Substitutions in an antibody Fv against survivin

Target, survivin from Decapoda (residues carry no prefix): MTDKNIFEMSAYEKRLKSFKKWPFSSDTGMSKEKMAAAGFYFTGSKKEPDLAKCFVCLKELDGWEEDDDPWDEHKKHAPYCQFIQLNKSEDTMTFQDMYDLEMHRQCNMITKILKKKLEEFKKQAEATREVLQSLV

Starting Fv (heavy H: and light L:, each numbered sequentially): VH: EVKLVESGGGLVKPGGSLKLSCAASGFDFILYKMSWVRQSPEKRLEWVAEVYPVLGITYYPDTVTGRFTISRDNAKNILYLEMSSLRSEDTAMYYCTRPGSGEEPDDALDYWGQGTLVTVSA VL: DILLTQSPASLSASVGETVTITCRASENINIYLAWYQQKQGKSPQLLVYNANKLAEGVPSRFSGSGSDTQFSLKINTLQPEDFGTYYCQHYTKNPWTFGGGTKLEIK

Here is the predicted structure of the unmutated complex.
């Protein structure tokens, strides 16, 4: 279940630890510390070695370059992200900030899951309708 | 065949209240952020409310905060705007709008209803 | 709040001409700007989103360009059905704001 992993990624330290196979060194602008601070956790593989995902908006980004700034790239590609719009480091967040951010994270997660389930349901319904029509 | 149909506009006195409705069809309503945009007699467009999918988180500009309430009925596919303490500057055509394309996280207003007129005068 | 300034406020042109309308943002909005067309007595309709992407069904004579703070809508080979008012709008942060509009008159 990926839901457990996504829930844990609300913690900076958990996001940081996810970057065990990150291809950029800590002396570049693309350090795993900067990635985690920008809300990303590692979702990459051998086929996609630099794939990362935001724990709030769920945007996946790859194709990073050594001179990129993770925060600026996140803002550029996903300005709607509630983590970006809050525009605070995690250590300066109020309790209200954390609560509001969690509400949006849950909304984004549930919306994505529900969309997938509705698409699966529509595919099954169409397949069933075609079978029933063939039975006369 | 996305369709948005507003209703509930009319003439009200200053300080009065009105509730607008928007019937939505042709898409999975629960999955979409919805909003209201108004157009003044001077043809200026102003966003006045949005409600997020599923959990119904809401946002308003300062011009209407505390007076307007957006809500949604996901079972009936109806978007509402409750307006109170109405002022003459609230006179406008009120449009129900659907942001985004559903797949891309862009918030451009893809669909607009025909609008419902609210007139606030003594 | 992000202020969008459209120019010109009004414009007259003949059928077949090419016109350009501009929208300037008071702060960087990247590419997150849309253009709407409103014909007399109708609701607005989306023409362009993300600065340069045409909405479905919009004729190719419309094009958007720009980024950051300077944006343009260009209409090639103006047709009689293109008259009306054009609005820009940003969607980078709340509140979402619109430009003041540009009225395009044919002839």
């Amino acid at each position: 279940m990926t839901d457990k992993n996504i829930f844990e990624m609300s913690a900076y330290e958990k996001r940081l630890k996810s970057f065990k196979k990150w291809p950029f060194s800590s002396d570049t602008g693309m350090s795993k510390e900067k990635m985690a601070a920008a809300g990303f956790y590692f979702t990459g593989s051998k086929k996609e070695p630099d794939l990362a995902k935001c724990f709030v908006c769920l945007k996946e980004l790859d194709g990073w370059e050594e001179d990129d700034d993770p925060w600026d790239e996140h803002k550029k590609h996903a300005p709607y992200c509630q983590f970006i719009q809050l525009n605070k480091s995690e250590d300066t967040m109020t309790f209200q900030d954390m609560y509001d951010l969690e509400m949006h994270r849950q909304c984004n997660m549930i919306t994505k899951i529900l969309k997938k389930k509705l698409e699966e349901f529509k595919k099954q319904a169409e397949a069933t309708r075609e079978v029933l029509q063939s039975l006369v | 065949e996305v369709k948005l149909v507003e209703s509930g506009g009319g003439l009200v006195k200053p300080g009065g209240s009105l509730k607008l409705s928007c019937a939505a069809s042709g898409f999975d309503f629960i999955l979409y952020k919805m909003s209201w945009v108004r157009q003044s007699p001077e043809k200026r467009l102003e966003w006045v409310a949005e409600v997020y999918p599923v959990l119904g988180i809401t946002y308003y500009p300062d011009t209407v905060t505390g007076r307007f309430t957006i809500s949604r009925d996901n079972a009936k596919n109806i978007l509402y705007l409750e307006m109170s303490s109405l002022r003459s500057e609230d006179t406008a055509m009120y449009y129900c709008t659907r942001p985004g394309s559903g797949e891309e996280p862009d918030d451009a207003l893809d669909y607009w209803g025909q609008g419902t007129l609210v007139t606030v005068s003594a | 709040d992000i202020l969008l300034t459209q120019s010109p406020a009004s414009l007259s042109a003949s059928v077949g001409e090419t016109v350009t309308i501009t929208c300037r943002a008071s702060e960087n909005i990247n590419i997150y700007l849309a253009w709407y067309q409103q014909k007399q007595g109708k609701s607005p309709q989306l023409l362009v989103y993300n600065a340069n992407k045409l909405a479905e069904g919009v004729p190719s004579r419309f094009s958007g360009s720009g980024s950051d703070t300077q944006f343009s809508l260009k209409i090639n080979t103006l047709q009689p059905e293109d008259f009306g008012t054009y609005y820009c709008q940003h969607y980078t942060k709340n509140p979402w704001t619109f430009g003041g509009g540009t009225k395009l008159e044919i002839k």

All structures and binding effects here are computed, and none is measured.

Mutant 1. H:D107Q, in CDR-H3, is predicted to be helpful relative to the starting design. H:Asp107 only grazes Tyr80, and the glutamine has no persistent contact with the target. Removing a negative charge may suit the loop, but the contacts do not explain the gain. This mutant becomes the current lead.

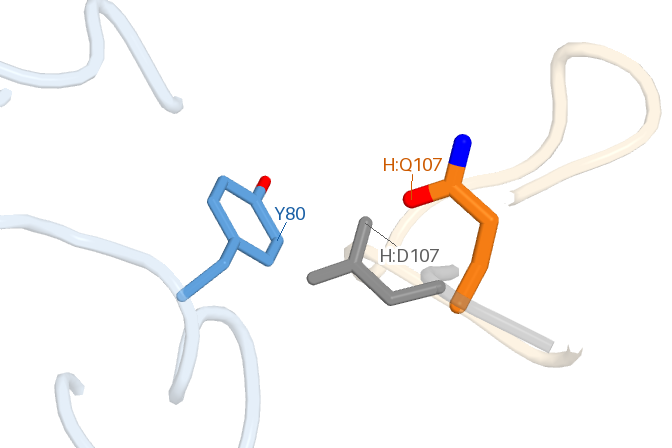
H:D107Q near Tyr80, with the old side chain in gray, the new one in orange and target residues in blue. Dashes in these pictures mark polar contacts in a single prediction; some don't hold up in repeat predictions, and the text doesn't count them.

Mutant 2. With H:Y52M, H:L55R, L:N30R and L:T92D, predicted affinity decreases sharply, and the complex cannot be modelled reliably. In the current lead, CDR-H2 sets H:Tyr52 against His104 and H:Leu55 against Gln106 and Cys107. L:Thr92 rests on Pro79, and L:Asn30 brushes Lys76. Charges may be hard to accommodate at these packing sites, although no single substitution can be blamed. All are dropped.

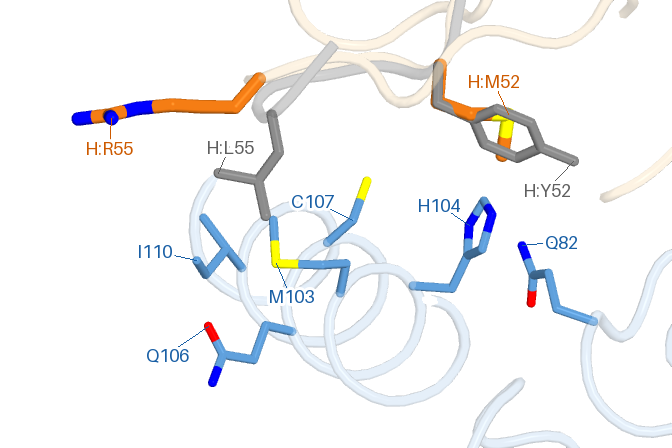
H:L55R and H:Y52M, overlaid on the earlier pose, near His104, Gln106 and Cys107.

Mutant 3. L:Y32F with L:K93V is predicted to be harmless, but brings no gain. In CDR-L1, L:Tyr32 hydrogen-bonds to the Lys76 backbone and lies against Lys76 and Pro79. Phenylalanine lacks the hydroxyl and keeps only the Pro79 contact, suggesting that the hydrogen bond is dispensable. In CDR-L3, valine merely skims Gln85, as lysine does. The current lead stays.

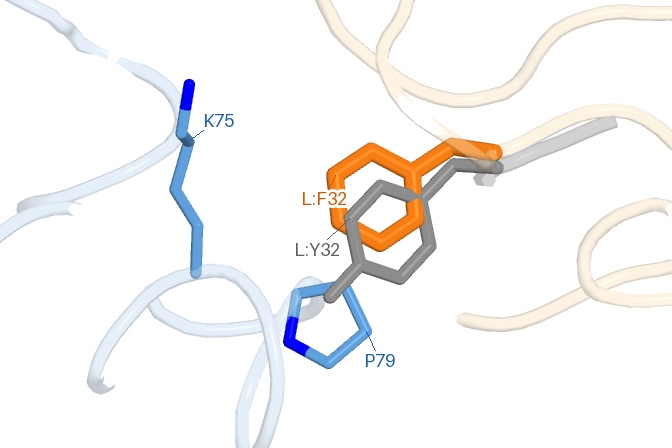
L:Y32F near Lys75 and Pro79, with the old binder overlaid on the new pose.

Mutant 4. The pair L:Y32D and L:N94Y comes out far behind in the prediction, with no dependable binding geometry. Aspartate replaces the ring that covers Pro79 with a short, charged group, while tyrosine adds bulk where L:Asn94 hardly reaches Gln85. Losing the ring is a plausible cause, but crowding at L:94 could also contribute. Neither is kept.

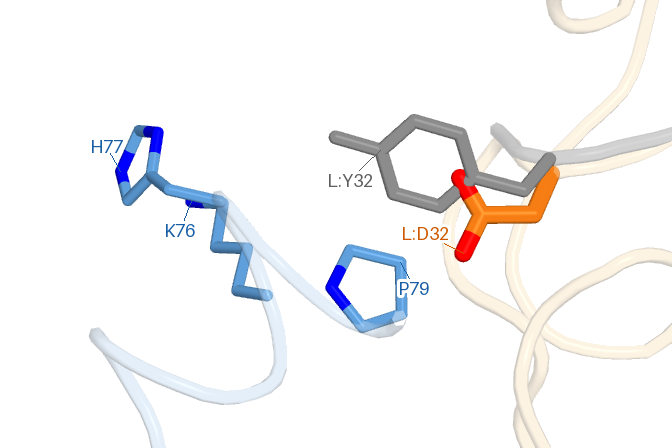
L:Y32D, overlaid on the earlier pose, near Lys76, His77 and Pro79.

Mutant 5. Predicted affinity increases with L:N30S, L:Y32F, L:K93V and L:P95S. L:Ser30 hydrogen-bonds to Lys75, where the asparagine only brushed Lys76. L:Phe32 gives up Lys76 and nestles against Lys75, Pro79, Ile84 and Gln85. L:Val93 now meets Gln82, Leu86 and His104, while L:95 stays off the target. Elsewhere, L:Ile31 reaches Lys75 and H:Tyr59 reaches Asp100. Since the phenylalanine and valine made no difference in mutant 3, one or both serines probably help seat them. The whole set enters the current lead.

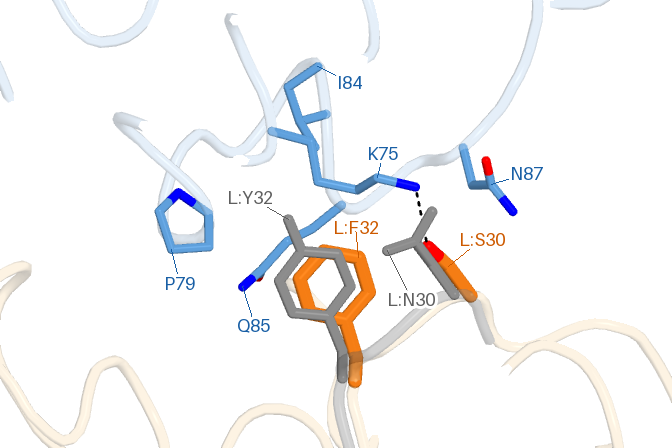
L:Y32F and L:N30S near Lys75, Pro79, Ile84 and Gln85, with the old binder overlaid on the new pose.

Mutant 6. Combining H:Y52N, H:P53I, L:T92N and L:V93W is predicted to be harmful. Tryptophan keeps the valine's partners, adding Asp100 and a hydrogen bond to the Gln82 backbone, while L:92 still only grazes Gln85. However, H:52 moves from His104 to Cys107, and H:53 from Cys107 to Thr111. H:Leu55 loses Gln106, and H:Tyr59 loses both Asp100 and its hydrogen bond to His104. The disturbance of CDR-H2 may outweigh the new light-chain contacts, and the mutant is set aside.

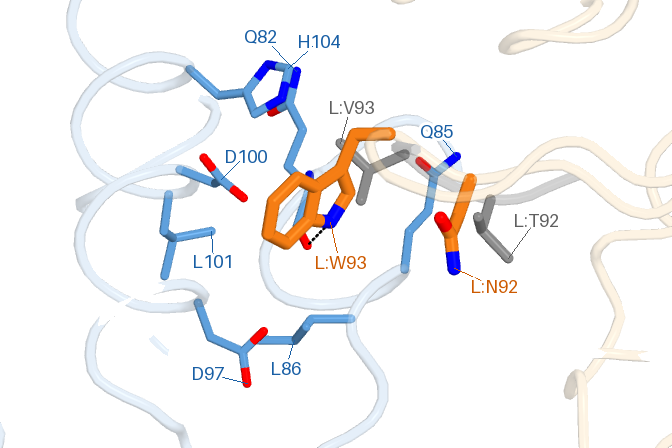
L:V93W and L:T92N near Gln82, Gln85, Leu86, Asp100 and His104.

Mutant 7. H:I57R plus L:T92V causes a large decrease in predicted affinity and leaves the pose uncertain. H:Ile57 normally lies on Met103 and His104, a surface likely to suit a compact hydrocarbon better than a long, charged arginine. L:Thr92 has only a faint contact with Gln85, but the loss of its hydroxyl cannot be excluded as a cause. The current lead is unchanged.

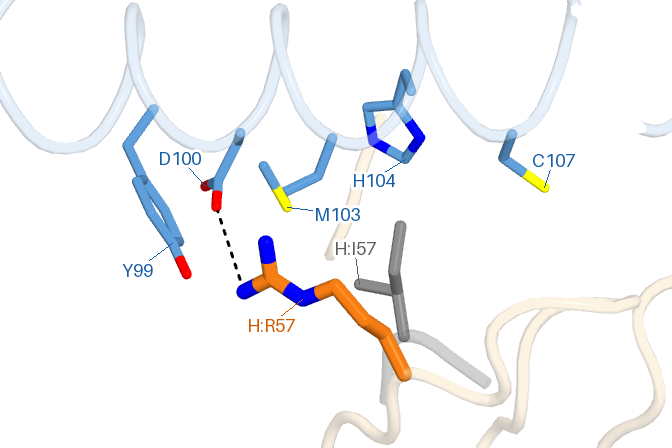
H:I57R near Asp100, Met103, His104 and Cys107.

Mutant 8. H:L31D with H:V54W comes out behind in the prediction. In CDR-H1, H:Leu31 spans Leu114, Lys115 and Leu118, whereas aspartate offers only a salt bridge to Lys115. Tryptophan leaves the valine's Ile110 contact, keeps Thr111 and extends to Leu114 and Lys115. H:Ile57 gains Cys107, but H:Pro53 loses it, H:Ile30 leaves Leu114, and the salt bridge from H:Asp28 to Lys122 breaks. The new contacts apparently cannot replace the original fit, so both substitutions are discarded.

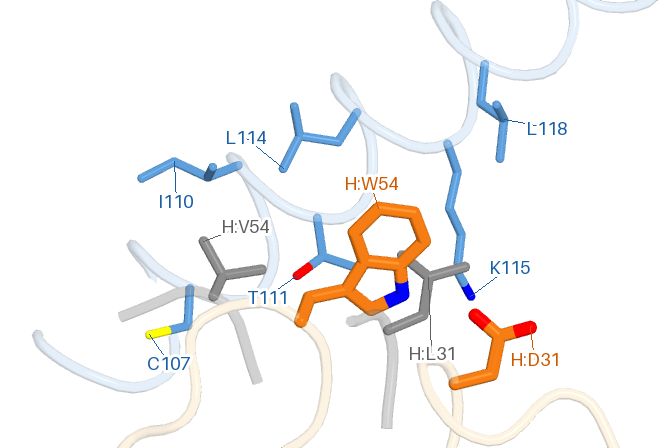
H:V54W and H:L31D near Ile110, Thr111, Leu114, Lys115 and Leu118.

Mutant 9. On its own, H:L31S decreases predicted affinity. Serine still touches Lys115 but reaches neither Leu114 nor Leu118. H:Tyr52 picks up Cys107, and H:Tyr59 loses Asp100. A side chain this small and polar probably covers too little of the hydrophobic helix face. The current lead keeps its leucine.

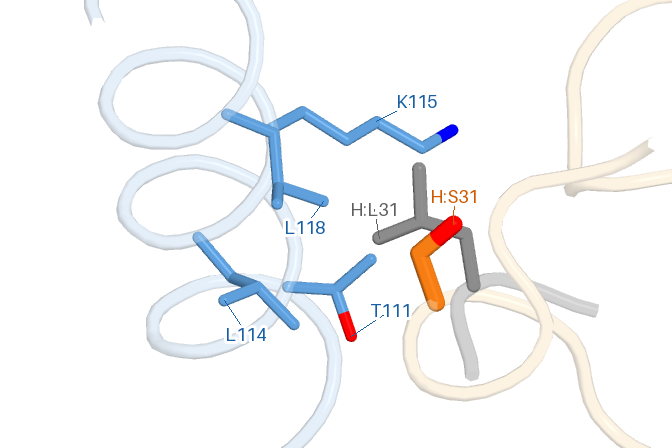
H:L31S near Leu114, Lys115 and Leu118.

Mutant 10. H:D28L is predicted to be harmful. Leucine retains the contact with Leu118 but cannot form the aspartate's salt bridge to Lys122. H:Ile30 also slips off Leu114, and H:Leu31 off Leu118. The charge pair may hold CDR-H1 in position for its neighbours to pack, and H:Asp28 is retained.

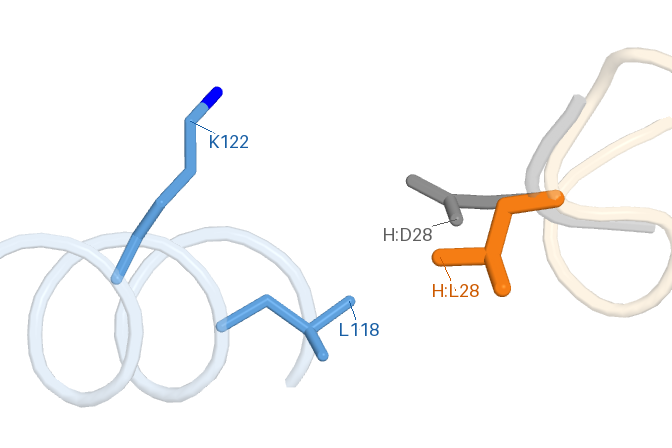
H:D28L near Leu118 and Lys122.

Mutant 11. L:I29V together with L:W96V comes out ahead in the prediction. Neither original residue has a lasting target contact. L:Val29 just reaches Asn87, L:Val96 remains away from the target, and L:Asn28 gains a backbone hydrogen bond to Asn87. The smaller side chains may let the light-chain loops settle differently, though their contributions cannot be separated. Both join the current lead.

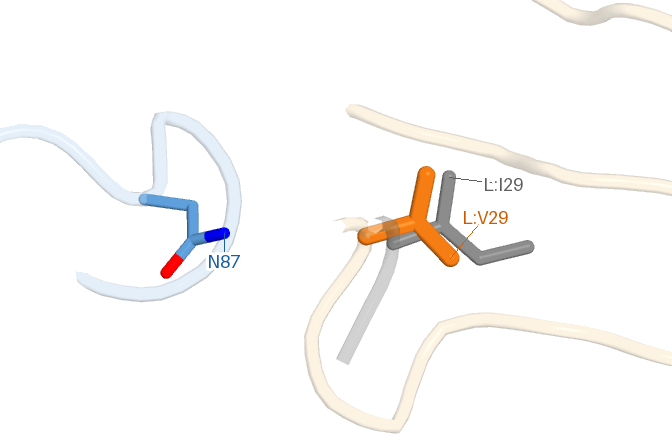
L:I29V near Asn87.

Mutant 12. Predicted affinity decreases steeply with H:Y59R. The tyrosine rests on Asp100 and hydrogen-bonds to His104. Arginine might be expected to pair with Asp100, yet it holds no stable contact. The hydrogen bonds from L:Asn28 to Asn87 and from L:Thr92 to the Gln85 backbone also disappear. This suggests that the rigid ring and its hydroxyl help position the whole Fv, and the tyrosine stays.

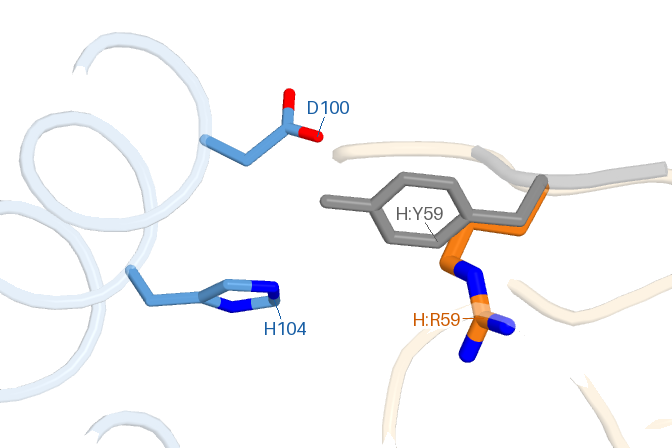
H:Y59R near Asp100 and His104.

Mutant 13. The CDR-H3 substitution H:L109K is predicted to be helpful. Neither leucine nor lysine engages the target there. Instead, H:Glu103 gains a salt bridge to Lys59 and a hydrogen bond to Tyr80, and H:Asp28 regains contact with Leu118. The effect seems indirect, perhaps through a rearrangement of this acidic loop. The mutant takes over as the current lead.

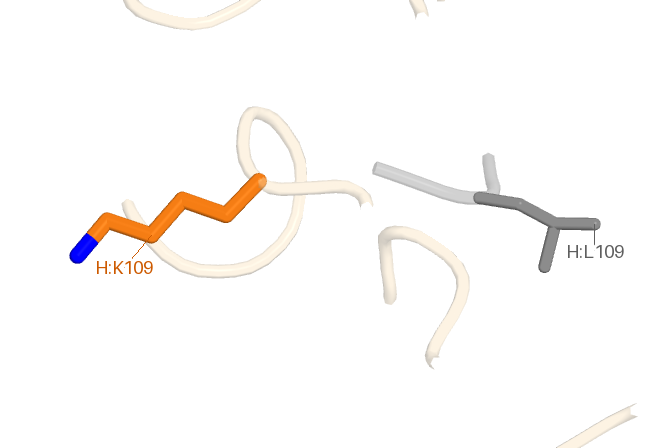
H:L109K, with the old binder overlaid on the new pose and no target residue close enough to draw.

Mutant 14. L:N28Q leaves predicted affinity essentially unchanged. The longer amide loses the backbone hydrogen bond to Asn87, and L:Thr92 loses its bond to the Gln85 backbone. These polar links appear to contribute little, so their loss in mutant 12 is unlikely to explain that result alone. The substitution is not adopted.

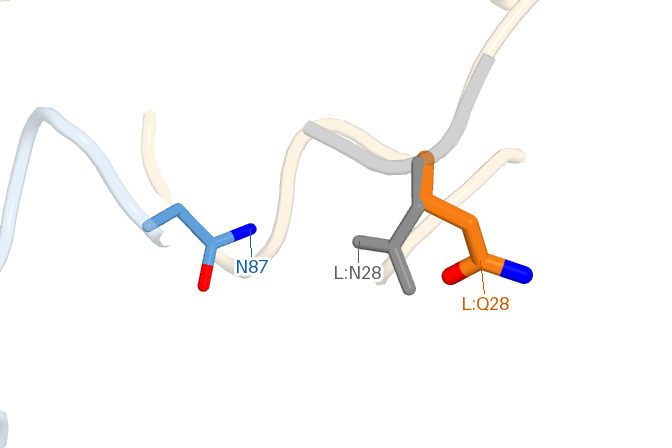
L:N28Q near Asn87.

Mutant 15. H:I30Y, H:Y52F, H:Y59N and H:E103V together come out behind in the prediction. H:Phe52 preserves the contact with His104, but H:Asn59 loses the hydrogen bond to it. H:Tyr30 only skims Leu114 and Leu118, where isoleucine sat against Leu114. H:Val103 gives up Lys59 and scarcely meets Tyr80, which H:Glu104 and H:Pro105 now contact. H:Leu31 also loses Leu118, H:Leu55 loses Ile110, and L:Val93 loses a backbone hydrogen bond to Gln85. Mutant 12 makes H:Y59N a suspect, without isolating it. None is carried forward.

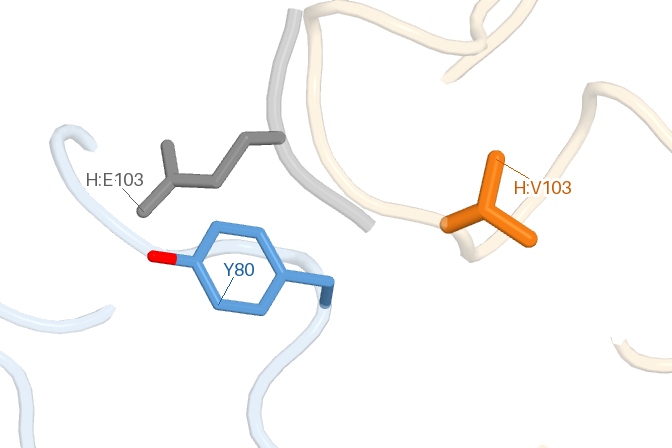
H:E103V near Tyr80, with the old binder overlaid on the new pose.

Mutant 16. The reversion L:F32Y is predicted to be harmless, with no clear benefit. Tyrosine keeps Pro79 and Gln85, and trades contact with Lys75 and Ile84 for a hydrogen bond to the Pro79 backbone. As in mutant 3, either aromatic ring seems adequate. Phenylalanine remains in the current lead.

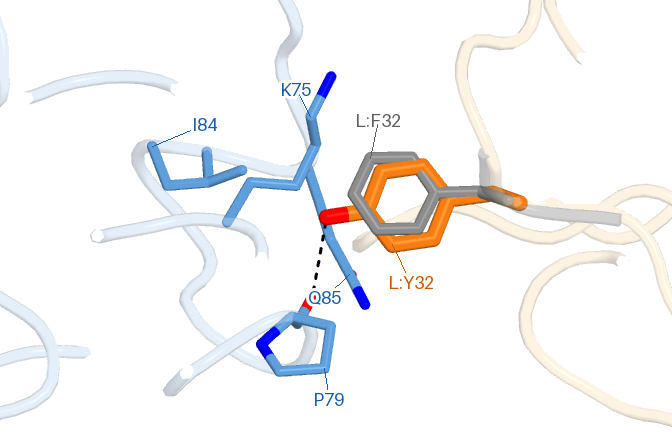
L:F32Y near Lys75, Pro79, Ile84 and Gln85.

Mutant 17. H:L31T with H:E103V comes out about level in the prediction. Threonine loses Leu118 but keeps Lys115 and Leu114. Serine and aspartate both missed Leu114, so threonine's methyl group may supply just enough packing. Valine again forfeits the bonds to Lys59 and Tyr80. In possible compensation, H:Glu104 contacts Tyr80 and forms a salt bridge with Lys115, and H:Gly102 makes a backbone hydrogen bond to Gln85. The current lead stands.

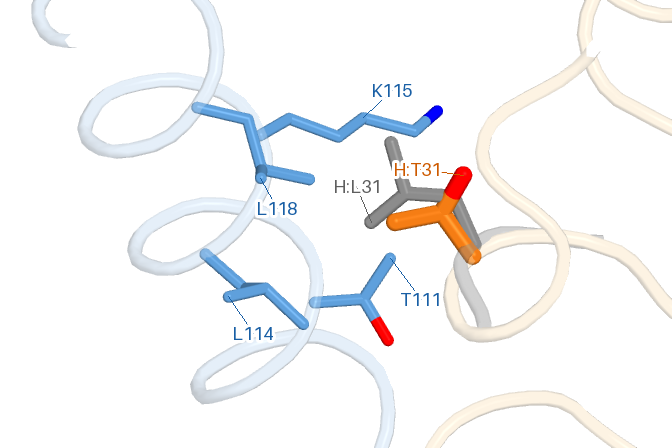
H:L31T near Leu114, Lys115 and Leu118.

The best design overall is mutant 13, which comes out far ahead of the start in the prediction and has a confidently modelled interface. It carries H:D107Q, H:L109K, L:I29V, L:N30S, L:Y32F, L:K93V, L:P95S and L:W96V.

Final Fv: VH: EVKLVESGGGLVKPGGSLKLSCAASGFDFILYKMSWVRQSPEKRLEWVAEVYPVLGITYYPDTVTGRFTISRDNAKNILYLEMSSLRSEDTAMYYCTRPGSGEEPDQAKDYWGQGTLVTVSA VL: DILLTQSPASLSASVGETVTITCRASENVSIFLAWYQQKQGKSPQLLVYNANKLAEGVPSRFSGSGSDTQFSLKINTLQPEDFGTYYCQHYTVNSVTFGGGTKLEIK

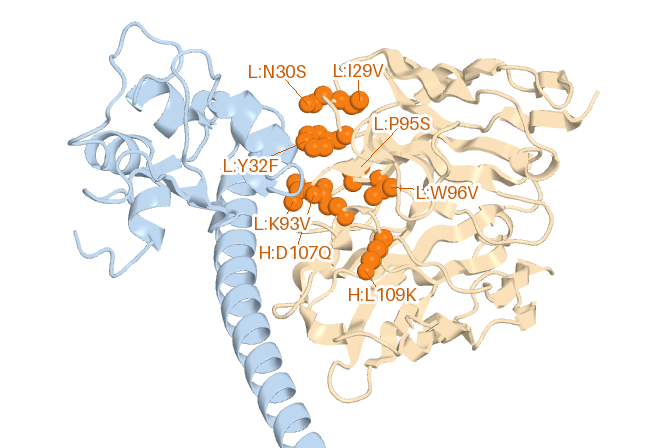
The final complex, with survivin in pale blue, the Fv in pale orange and side chains that differ from the start as orange spheres.

For this target, the predictions favor hydrophobic packing along the helical surface from Met103 to Leu118, supplied by H:Ile30, H:Leu31 and CDR-H2 residues H:Tyr52, H:Pro53, H:Val54, H:Leu55 and H:Ile57. The clearest preferences are tyrosine at H:59 for His104, an acidic H:28 for Lys122, and enough nonpolar surface at H:31 to reach Leu114.

On the light chain, they favor an aromatic L:32 over Pro79, in combination with serine at L:30 for Lys75 and valine at L:93 beside Leu86. Changes with little or no direct contact, in CDR-H3 and the light-chain loops, can also raise predicted affinity. The polar links made by L:Asn28 and H:Glu103 appear replaceable.

The predictions argue against serine at H:31, leucine at H:28 and especially arginine at H:59. They also disfavor charges at the packing positions H:31, H:55, H:57 and L:32, although that evidence comes only from combined substitutions.